# Side-chain requirements of a minibinder against a Knr4/Smi1-like protein

The target is a Knr4/Smi1-like domain-containing protein from Bacteroidota. Its site consists largely of loops, which present methionine and aromatic side chains alongside acidic groups. The binder is a helical miniprotein of 84 residues. All structures and outcomes described here are computational predictions, not experimental measurements.

Target sequence: MIHLRIDKIKEKWASENIKLSPPATRKAIKVFEEIIDFHFSDDFKEFYLNLDGFADWDWTKNMFSIWPLARILEEYHNENDKSFIVFADYMINAHHIGFVKGKNGIFKNTDEMPVKIANTFSEAIFLIHIDADILY

Starting binder sequence: NEEELRRLYERQLREKEEVARENLGLTEAELAEIRADYERFFERAAAVLRTTRRSPAWIELLIRQVDETFDRYLDDIAEAARRA

Predicted complex (target, then binder):
Amino acid sequence: MIHLRIDKIKEKWASENIKLSPPATRKAIKVFEEIIDFHFSDDFKEFYLNLDGFADWDWTKNMFSIWPLARILEEYHNENDKSFIVFADYMINAHHIGFVKGKNGIFKNTDEMPVKIANTFSEAIFLIHIDADILY
Amino acid sequence: NEEELRRLYERQLREKEEVARENLGLTEAELAEIRADYERFFERAAAVLRTTRRSPAWIELLIRQVDETFDRYLDDIAEAARRA
């Protein structure tokens, strides 16, 4: 079981000069759930209530970007396939990381078939934090 | 294409090694670590190119992202060395 220390991860990211967005609101998350017909997990909501992803399309030293809610929604609307909800990418959309509607877990979507990389949102964030091999 | 990407990376690597050696005061051991990390970044980028087809515009953005990421990495190493 992975317990994500959001405050410690925010400190690490800030120390690496990654631009972080201010927290989202519970209302914004609820509106997004209604628009996309999807219920986010409690750990996802807790994360976004502490920070709304990276600002200015910024990225970690391993080239991962975690998306603010507005970008998640914008890209959801831009995609024909509404089953995949992206919240992060690698190397300017080379890989997408997100939820698949109707399935448990977090998936990496590279070409045509998503691959499960984590059981929970917090695990996915932790994998990005430690630069885990499964992300590649 | 992948050959063009490799040539650009090799040129940029040489330029950054010269700057690091002369201007940042890095040791040969630190430079060897930087070289290994840069090669790892390049290998990851090349693997992406092999698994997906990308436009020339996207490839240019990728090169810029890798280059900027490497500059941030060099700056962090130099800063850590000065504090030690």
């Amino acid at each position: 079981m992975i317990h994500l220390r959001i405050d410690k991860i925010k400190e690490k990211w800030a120390s690496e000069n990654i631009k972080l967005s201010p927290p989202a609101t519970r209302k914004a998350i609820k509106v997004f759930e209604e628009i996309i017909d999807f219920h986010f997990s409690d750990d996802f909501k807790e994360f976004y209530l502490n920070l709304d992803g990276f600002a200015d399309w910024d990225w970690t030293k391993n080239m991962f970007s975690i998306w603010p809610l507005a970008r998640i929604l914008e890209e959801y609307h831009n995609e024909n396939d509404k089953s995949f909800i992206v919240f992060a990418d690698y190397m300017i959309n080379a890989h997408h990381i997100g939820f698949v509607k109707g399935k448990n877990g977090i998936f990496k979507n590279t070409d045509e078939m998503p691959v499960k990389i984590a059981n929970t949102f917090s695990e996915a964030i932790f994998l990005i934090h430690i630069d885990a091999d499964i992300l590649y | 294409n992948e050959e063009e990407l490799r040539r650009l990376y090799e040129r940029q690597l040489r330029e950054k090694e010269e700057v690091a050696r002369e201007n940042l005061g890095l040791t040969e051991a630190e430079l060897a670590e930087i070289r290994a990390d840069y090669e790892r970044f390049f290998e990851r980028a090349a693997a992406v190119l092999r698994t997906t087809r990308r436009s020339p515009a996207w490839i240019e953005l990728l090169i810029r992202q890798v280059d900027e990421t490497f500059d941030r990495y060099l700056d962090d190493i130099a800063e850590a060395a000065r504090r030690a």

The starting binder engages the site mainly through helices 2 and 3. Its F41, A45, V48, L62 and V66 cover a nonpolar patch formed by target M63, M91 and A94, while its Q65, E68, T69 and R72 gather around target W59. Binder R44 and R72 form salt bridges with target D131 and D58, respectively. Each mutant is built from, and compared with, the best design so far, termed the current lead.

## 1. L62->F

With L62->F, the binder is predicted to bind the target about as readily as before. The leucine, on helix 3, rests against target M91, and phenylalanine keeps this contact while also reaching target M63. Elsewhere, binder R40 gains a hydrogen bond to target N62, binder W58 gains one to the backbone of target M91, and binder T52 meets target D111. The ring is accommodated, but the added contacts bring no clear advantage, and the starting design remains the current lead.

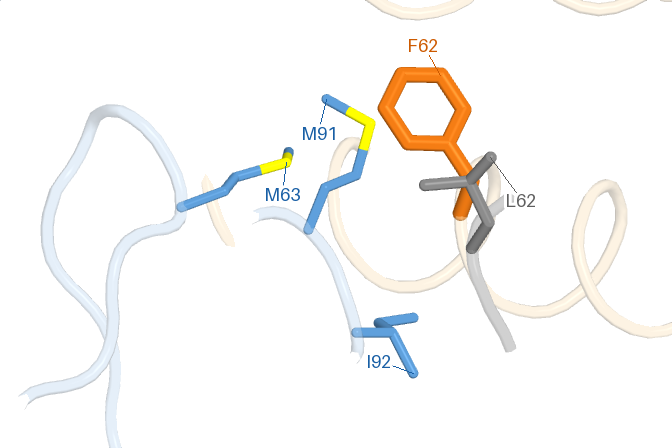
The L62->F mutation beside target M63, M91 and I92, with the old side chain in gray, the new one in orange and target residues in blue. Throughout, dashed lines are the polar contacts of just the one model drawn; some don't hold up in repeat predictions, and the text doesn't count them.

## 2. R44->L

In the R44->L mutant, the modelled interaction with the target is weakened. Binder R44, on helix 2, forms a salt bridge with target D131 and both hydrogen-bonds to and lies against target Y136. Leucine offers neither a charge nor a side-chain hydrogen-bond donor, which probably explains the decline. The mutant cannot be placed reliably on the target and is set aside.

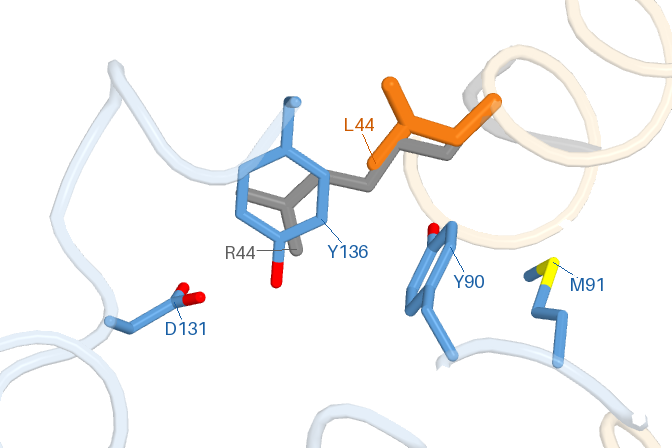
R44->L laid onto the earlier design's pose, with target Y90, M91, D131 and Y136.

## 3. R44->V

As a result of R44->V, predicted affinity falls. Valine is short and nonpolar, so it cannot reproduce the arginine's bonds to target D131 and Y136, and no dependable binding arrangement emerges. Its branching at the β-carbon may also suit helix 2 poorly, although the leucine mutant suggests that losing the polar group is explanation enough. The arginine stays.

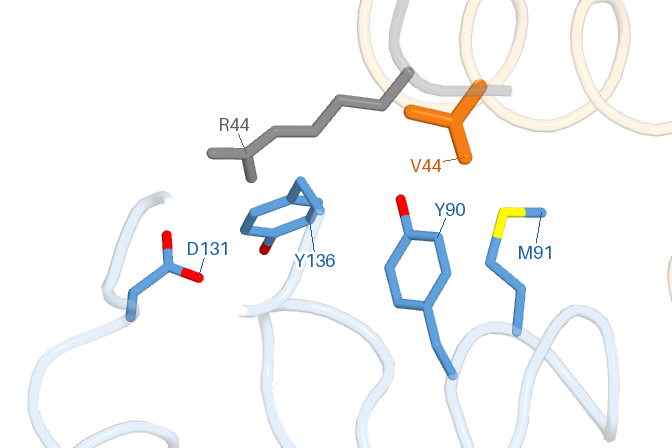
R44->V shown with target Y90, M91, D131 and Y136.

## 4. L62->P

Judged against the current lead, the L62->P mutant has a looser predicted hold on the target. Leucine touches target M91, whereas the mutant's placement is too uncertain for contacts to be assigned. Proline lacks the backbone NH needed for helical hydrogen bonding, so it plausibly distorts helix 3, which carries much of the interface. The mutation is discarded.

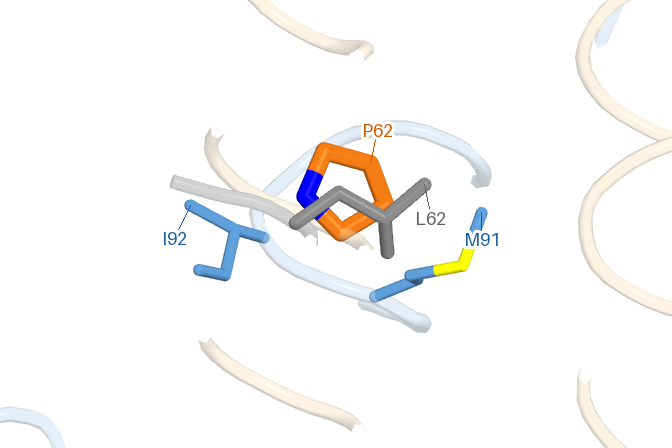
L62->P shown with target M91 and I92.

## 5. R44->I

Carrying R44->I, the binder is expected to bind less readily. Isoleucine has more nonpolar surface than valine but is equally unable to pair with target D131 or donate a hydrogen bond to target Y136. The geometry of the complex is again unresolved, and the current lead is unchanged.

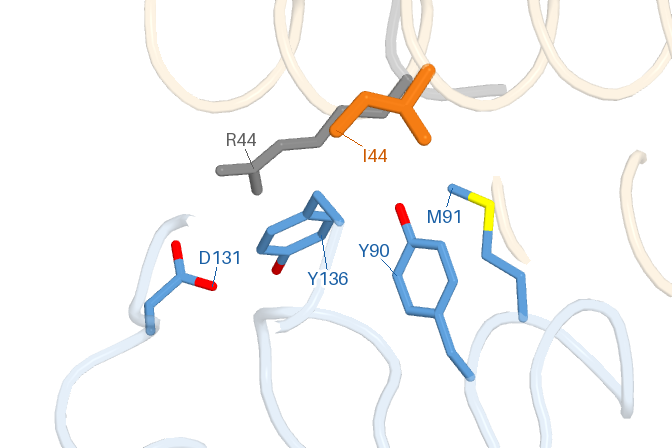
R44->I superimposed on the earlier design's pose, near target Y90, M91, D131 and Y136.

## 6. R44->F

In the R44->F mutant, the computed interaction is weaker. A phenyl ring could in principle stack on target Y136, but no well-defined complex supports that possibility. Aromatic surface appears to be no substitute for the arginine's charge pairing with target D131, and the mutation is not kept.

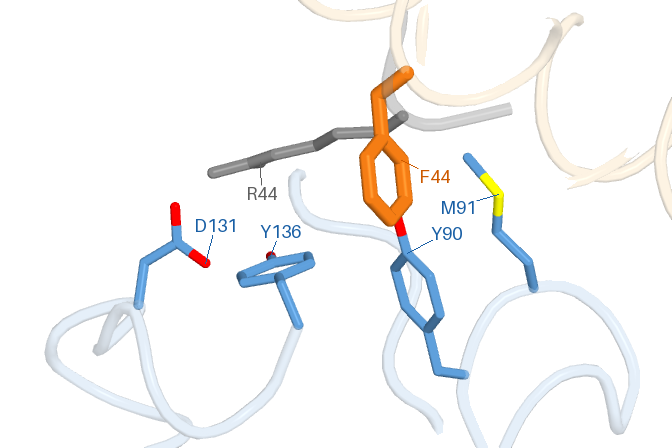
R44->F laid onto the earlier design's pose, with target Y90, M91, D131 and Y136.

## 7. F41->L and Y73->N

As a result of F41->L and Y73->N together, predicted affinity rises greatly. On helix 2, leucine lies against target M63 as phenylalanine does before it. On helix 3, the tyrosine has no persistent target contact, whereas asparagine settles against target K61. Binder R40 and R44 also gain hydrogen bonds to target N62, while binder A45 and V66 lose contact with target M91 and M63, respectively.

Replacing bulky rings with smaller side chains may let the helices seat more favorably, but the contributions of the mutations cannot be separated. Both are carried forward in the new current lead.

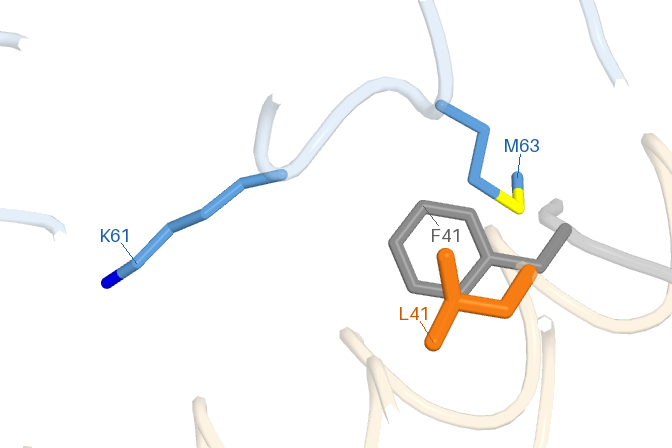
F41->L shown with target K61 and M63.

## 8. L41->Q

Compared with the current lead, the L41->Q mutant is predicted to hold the target more loosely. Leucine contacts target M63, but glutamine finds no lasting partner. Binder A45 and V66 regain their contacts with target M91 and M63, and binder R72 no longer lies near the like charge of target K19, yet these changes do not compensate. A nonpolar side chain seems the better match for the methionine, and the binder retains L41.

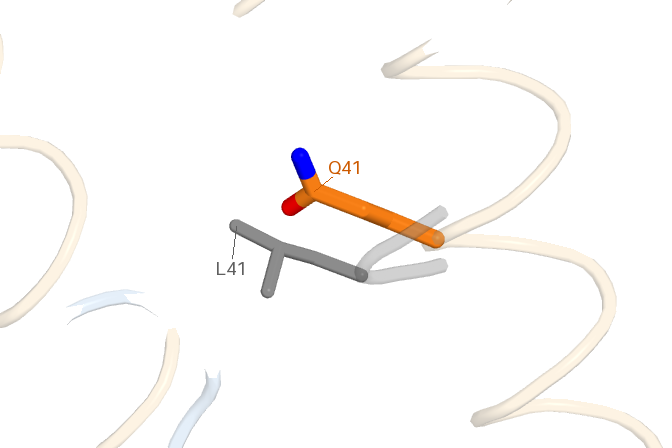
L41->Q with the old binder laid onto the new pose and no target residue close enough to be drawn.

## 9. L62->V

With L62->V, the binder is expected to bind much as before. Valine preserves the leucine's contact with target M91. Binder A45 and W58 now also touch that methionine, and binder V66 meets target M63, but target K61 loses its contact with binder N73 and its salt bridge with binder D76. These changes may roughly cancel, and the current lead stands.

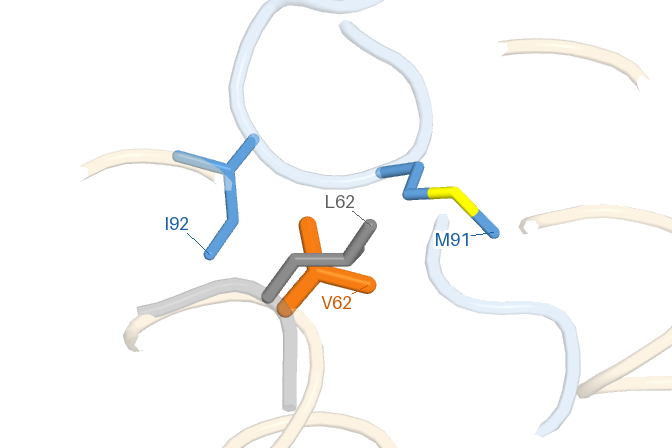
L62->V beside target M91 and I92.

## 10. R44->W

In the R44->W mutant, the predicted interaction is severely weakened. In the current lead, the arginine pairs with target D131, hydrogen-bonds to target N62 and Y136, and lies against target M63 and Y136. A rigid, uncharged indole is unlikely to reproduce this network, and the mutant has no trustworthy position on the target. It is set aside.

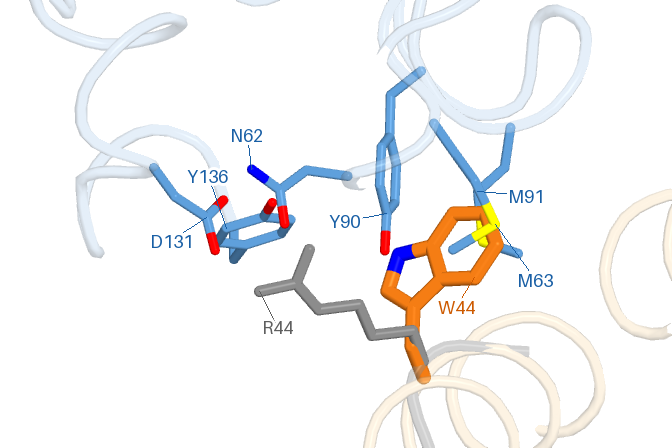
R44->W laid onto the earlier design's pose, among target N62, M63, Y90, M91, D131 and Y136.

## 11. L62->A

As a result of L62->A, the binder gains predicted affinity. Whereas leucine presses against target M91, alanine only grazes target M91 and I92. Binder A45 and V48 now contact that methionine, and binder R44 gains a salt bridge with target D133. In exchange, binder R40 and R44 lose their hydrogen bonds to target N62, and binder V48 leaves target A94.

Since phenylalanine and valine each perform like leucine, bulk at this position appears dispensable. Alanine favors helix formation and may be small enough to let helix 2 settle differently over the site. This mutant becomes the current lead.

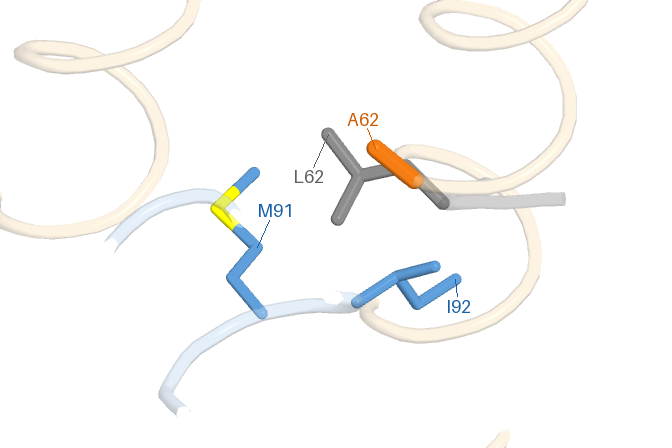
L62->A beside target M91 and I92.

## 12. L74->F

Judged against the current lead, the L74->F mutant has a much firmer modelled hold on the target. Neither side chain at this helix 3 position touches the target consistently, and the only contact gained is between binder V48 and target A94. The contacts do not explain so large an effect, although altered packing within the binder is one possibility. The mutation joins the current lead.

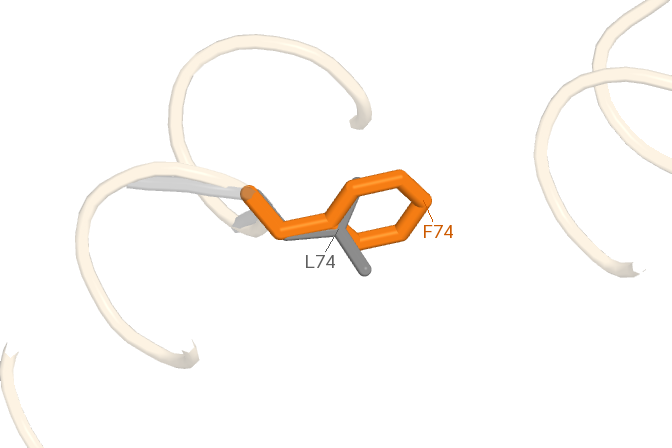
L74->F, with no target residue near enough to be drawn.

## 13. R44->L and E68->F

Carrying R44->L and E68->F, the binder is predicted to bind far less readily. The first mutation removes the group that pairs with target D131 and D133 and hydrogen-bonds to target Y136. The second replaces a helix 3 glutamate that rests on target W59. No reliable complex is obtained, and neither mutation is kept. Because R44->L is harmful alone in the starting design, it probably contributes here, while the effect of E68->F remains unknown.

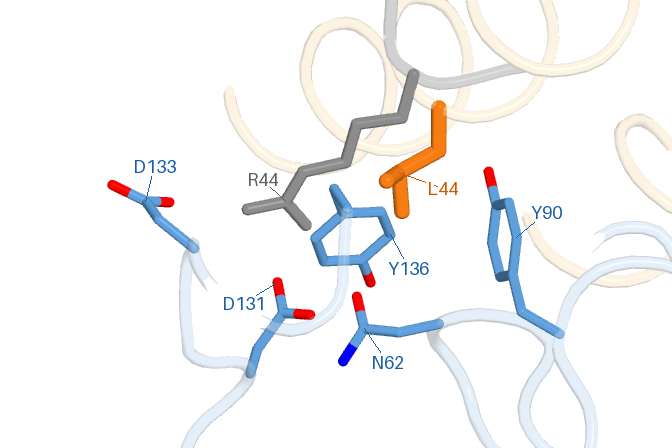
R44->L superimposed on the earlier design's pose, with target N62, Y90, D131, D133 and Y136.

## 14. D76->Q

In the D76->Q mutant, the computed interaction is essentially preserved. The aspartate, on helix 3, hydrogen-bonds to target N17 and forms a salt bridge with target K61. Glutamine instead lies against target E16 and hydrogen-bonds to its backbone. One set of contacts apparently substitutes for the other, and the current lead keeps its aspartate.

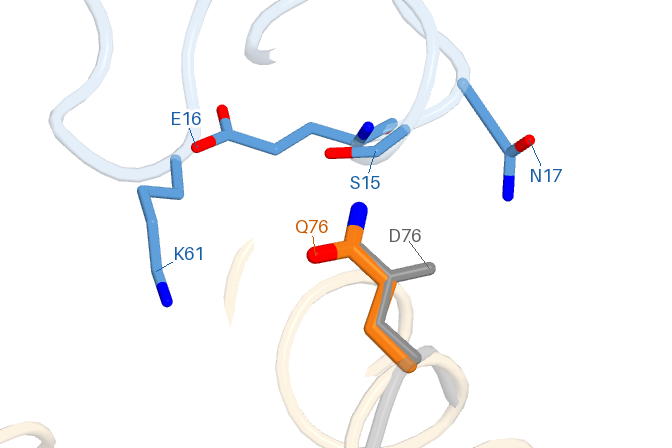
D76->Q shown with target S15, E16, N17 and K61.

## 15. A45->L and T69->H

As a result of A45->L and T69->H, predicted affinity drops sharply. Binder A45, on helix 2, touches target M91 and hydrogen-bonds through its backbone to target Y90. Binder T69, on helix 3, hydrogen-bonds to target W59 and touches target M63. Both replacements are larger and could crowd these close contacts, but the mutant's placement is uncertain and neither mutation can be singled out. Both are discarded.

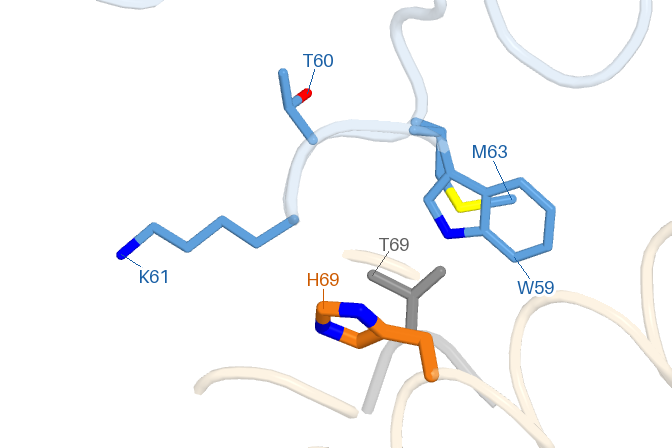
T69->H shown with target W59, T60, K61 and M63.

## 16. R44->M and N73->Y

Relative to the current lead, the mutant with R44->M and N73->Y has a far looser predicted hold. Methionine is flexible like arginine but has no charge to offer target D131 and D133. Tyrosine restores the starting residue in place of an asparagine that now lies against target K61 and hydrogen-bonds to its backbone. Either loss could matter, and the binding geometry is too doubtful to distinguish them. The current lead is retained.

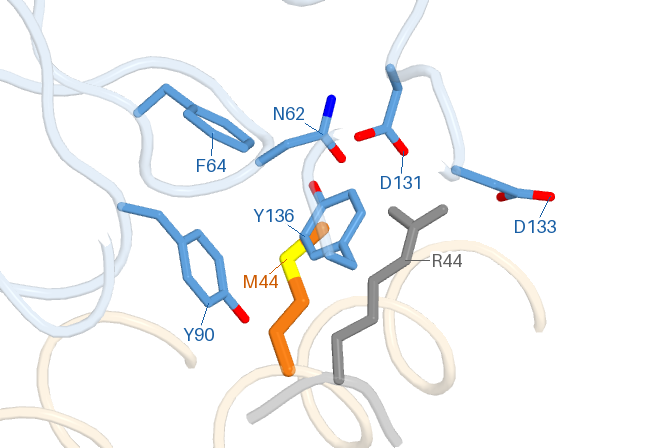
R44->M laid onto the earlier design's pose, among target N62, F64, Y90, D131, D133 and Y136.

## 17. D76->L

With D76->L, the binder is expected to bind about as readily as before. Leucine gives up the aspartate's polar bonds to target N17 and K61 and instead rests against target E16 and K61, presumably along their aliphatic portions. Together with the glutamine mutant, this suggests that the position does not require a charge. The mutation is not adopted.

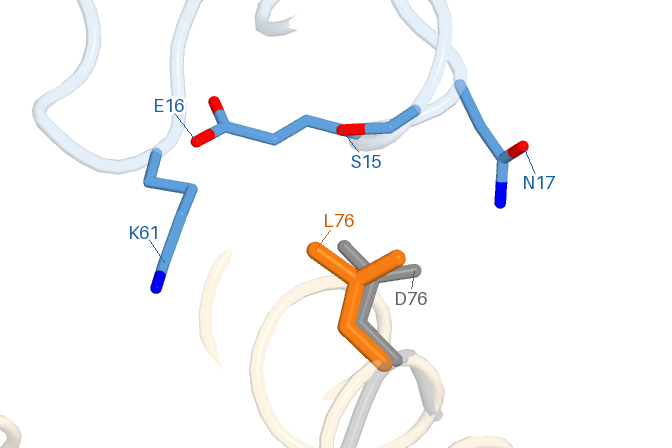
D76->L shown with target S15, E16, N17 and K61.

## 18. L61->E

In the L61->E mutant, the modelled interaction is about unchanged. The leucine, on helix 3, only brushes target I92, and glutamate makes fuller contact with it. The carboxylate may remain exposed to solvent, which would explain why a charge is tolerated beside a nonpolar residue. The current lead stays as it is.

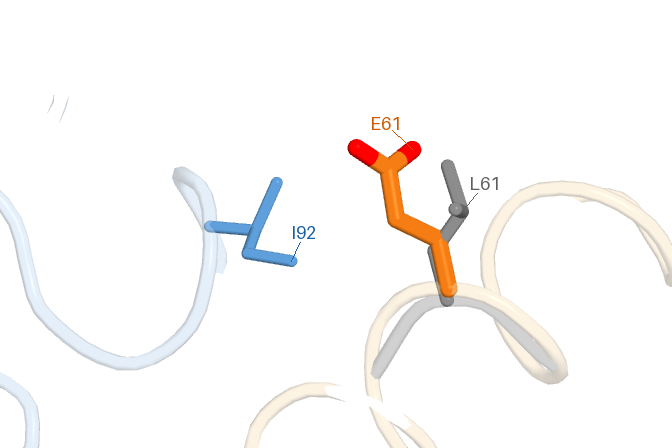
L61->E beside target I92.

## The final design and the preferences of the target

The best design overall is mutant 12, which carries F41->L, L62->A, Y73->N and L74->F. It is predicted to bind far better than the starting design, and its interface is modelled with confidence.

Final binder sequence: NEEELRRLYERQLREKEEVARENLGLTEAELAEIRADYERLFERAAAVLRTTRRSPAWIELAIRQVDETFDRNFDDIAEAARRA

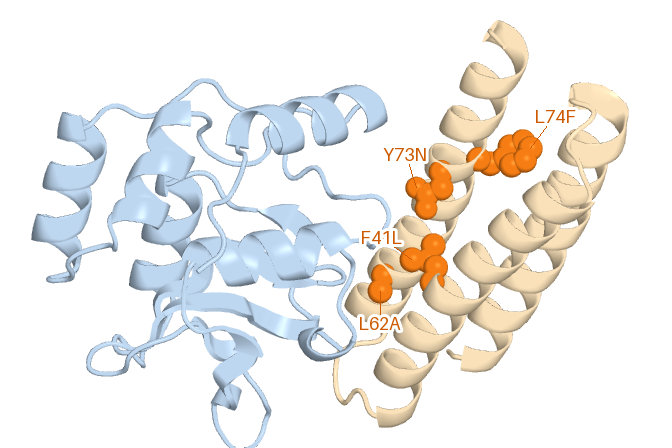
The whole final complex, with the target in pale blue, the binder in pale orange and the side chains that differ from the start as orange spheres.

The predictions most consistently favor arginine at binder position 44, where a long, positively charged side chain reaches target D131, D133 and Y136. Every nonpolar or aromatic replacement tested fares worse, alone or in combination. Over target M63, M91 and A94, they favor a nonpolar surface, supplied by binder L41, A45, V48, L49, W58, A62 and V66. Alanine is the best residue tested at binder position 62, and phenylalanine is preferred to leucine at position 74 despite making no steady contact with the target.

Polar contacts border this patch in the final model. Binder Q65, E68, T69 and R72 surround target W59, with the threonine hydrogen-bonding to it and the arginine also pairing with target D58. Binder R54, W58 and N73 hydrogen-bond to the backbone of target N93, I92 and K61, respectively, although none of these binder residues is tested in isolation. Binder positions 61 and 76 tolerate the changes of charge examined.

Besides the loss of binder R44, the predictions disfavor proline at position 62, glutamine at position 41, and the joint enlargement of A45 and T69 to leucine and histidine. They favor intact helices that lay modestly sized nonpolar side chains over the target's methionines and present arginine to its aspartates.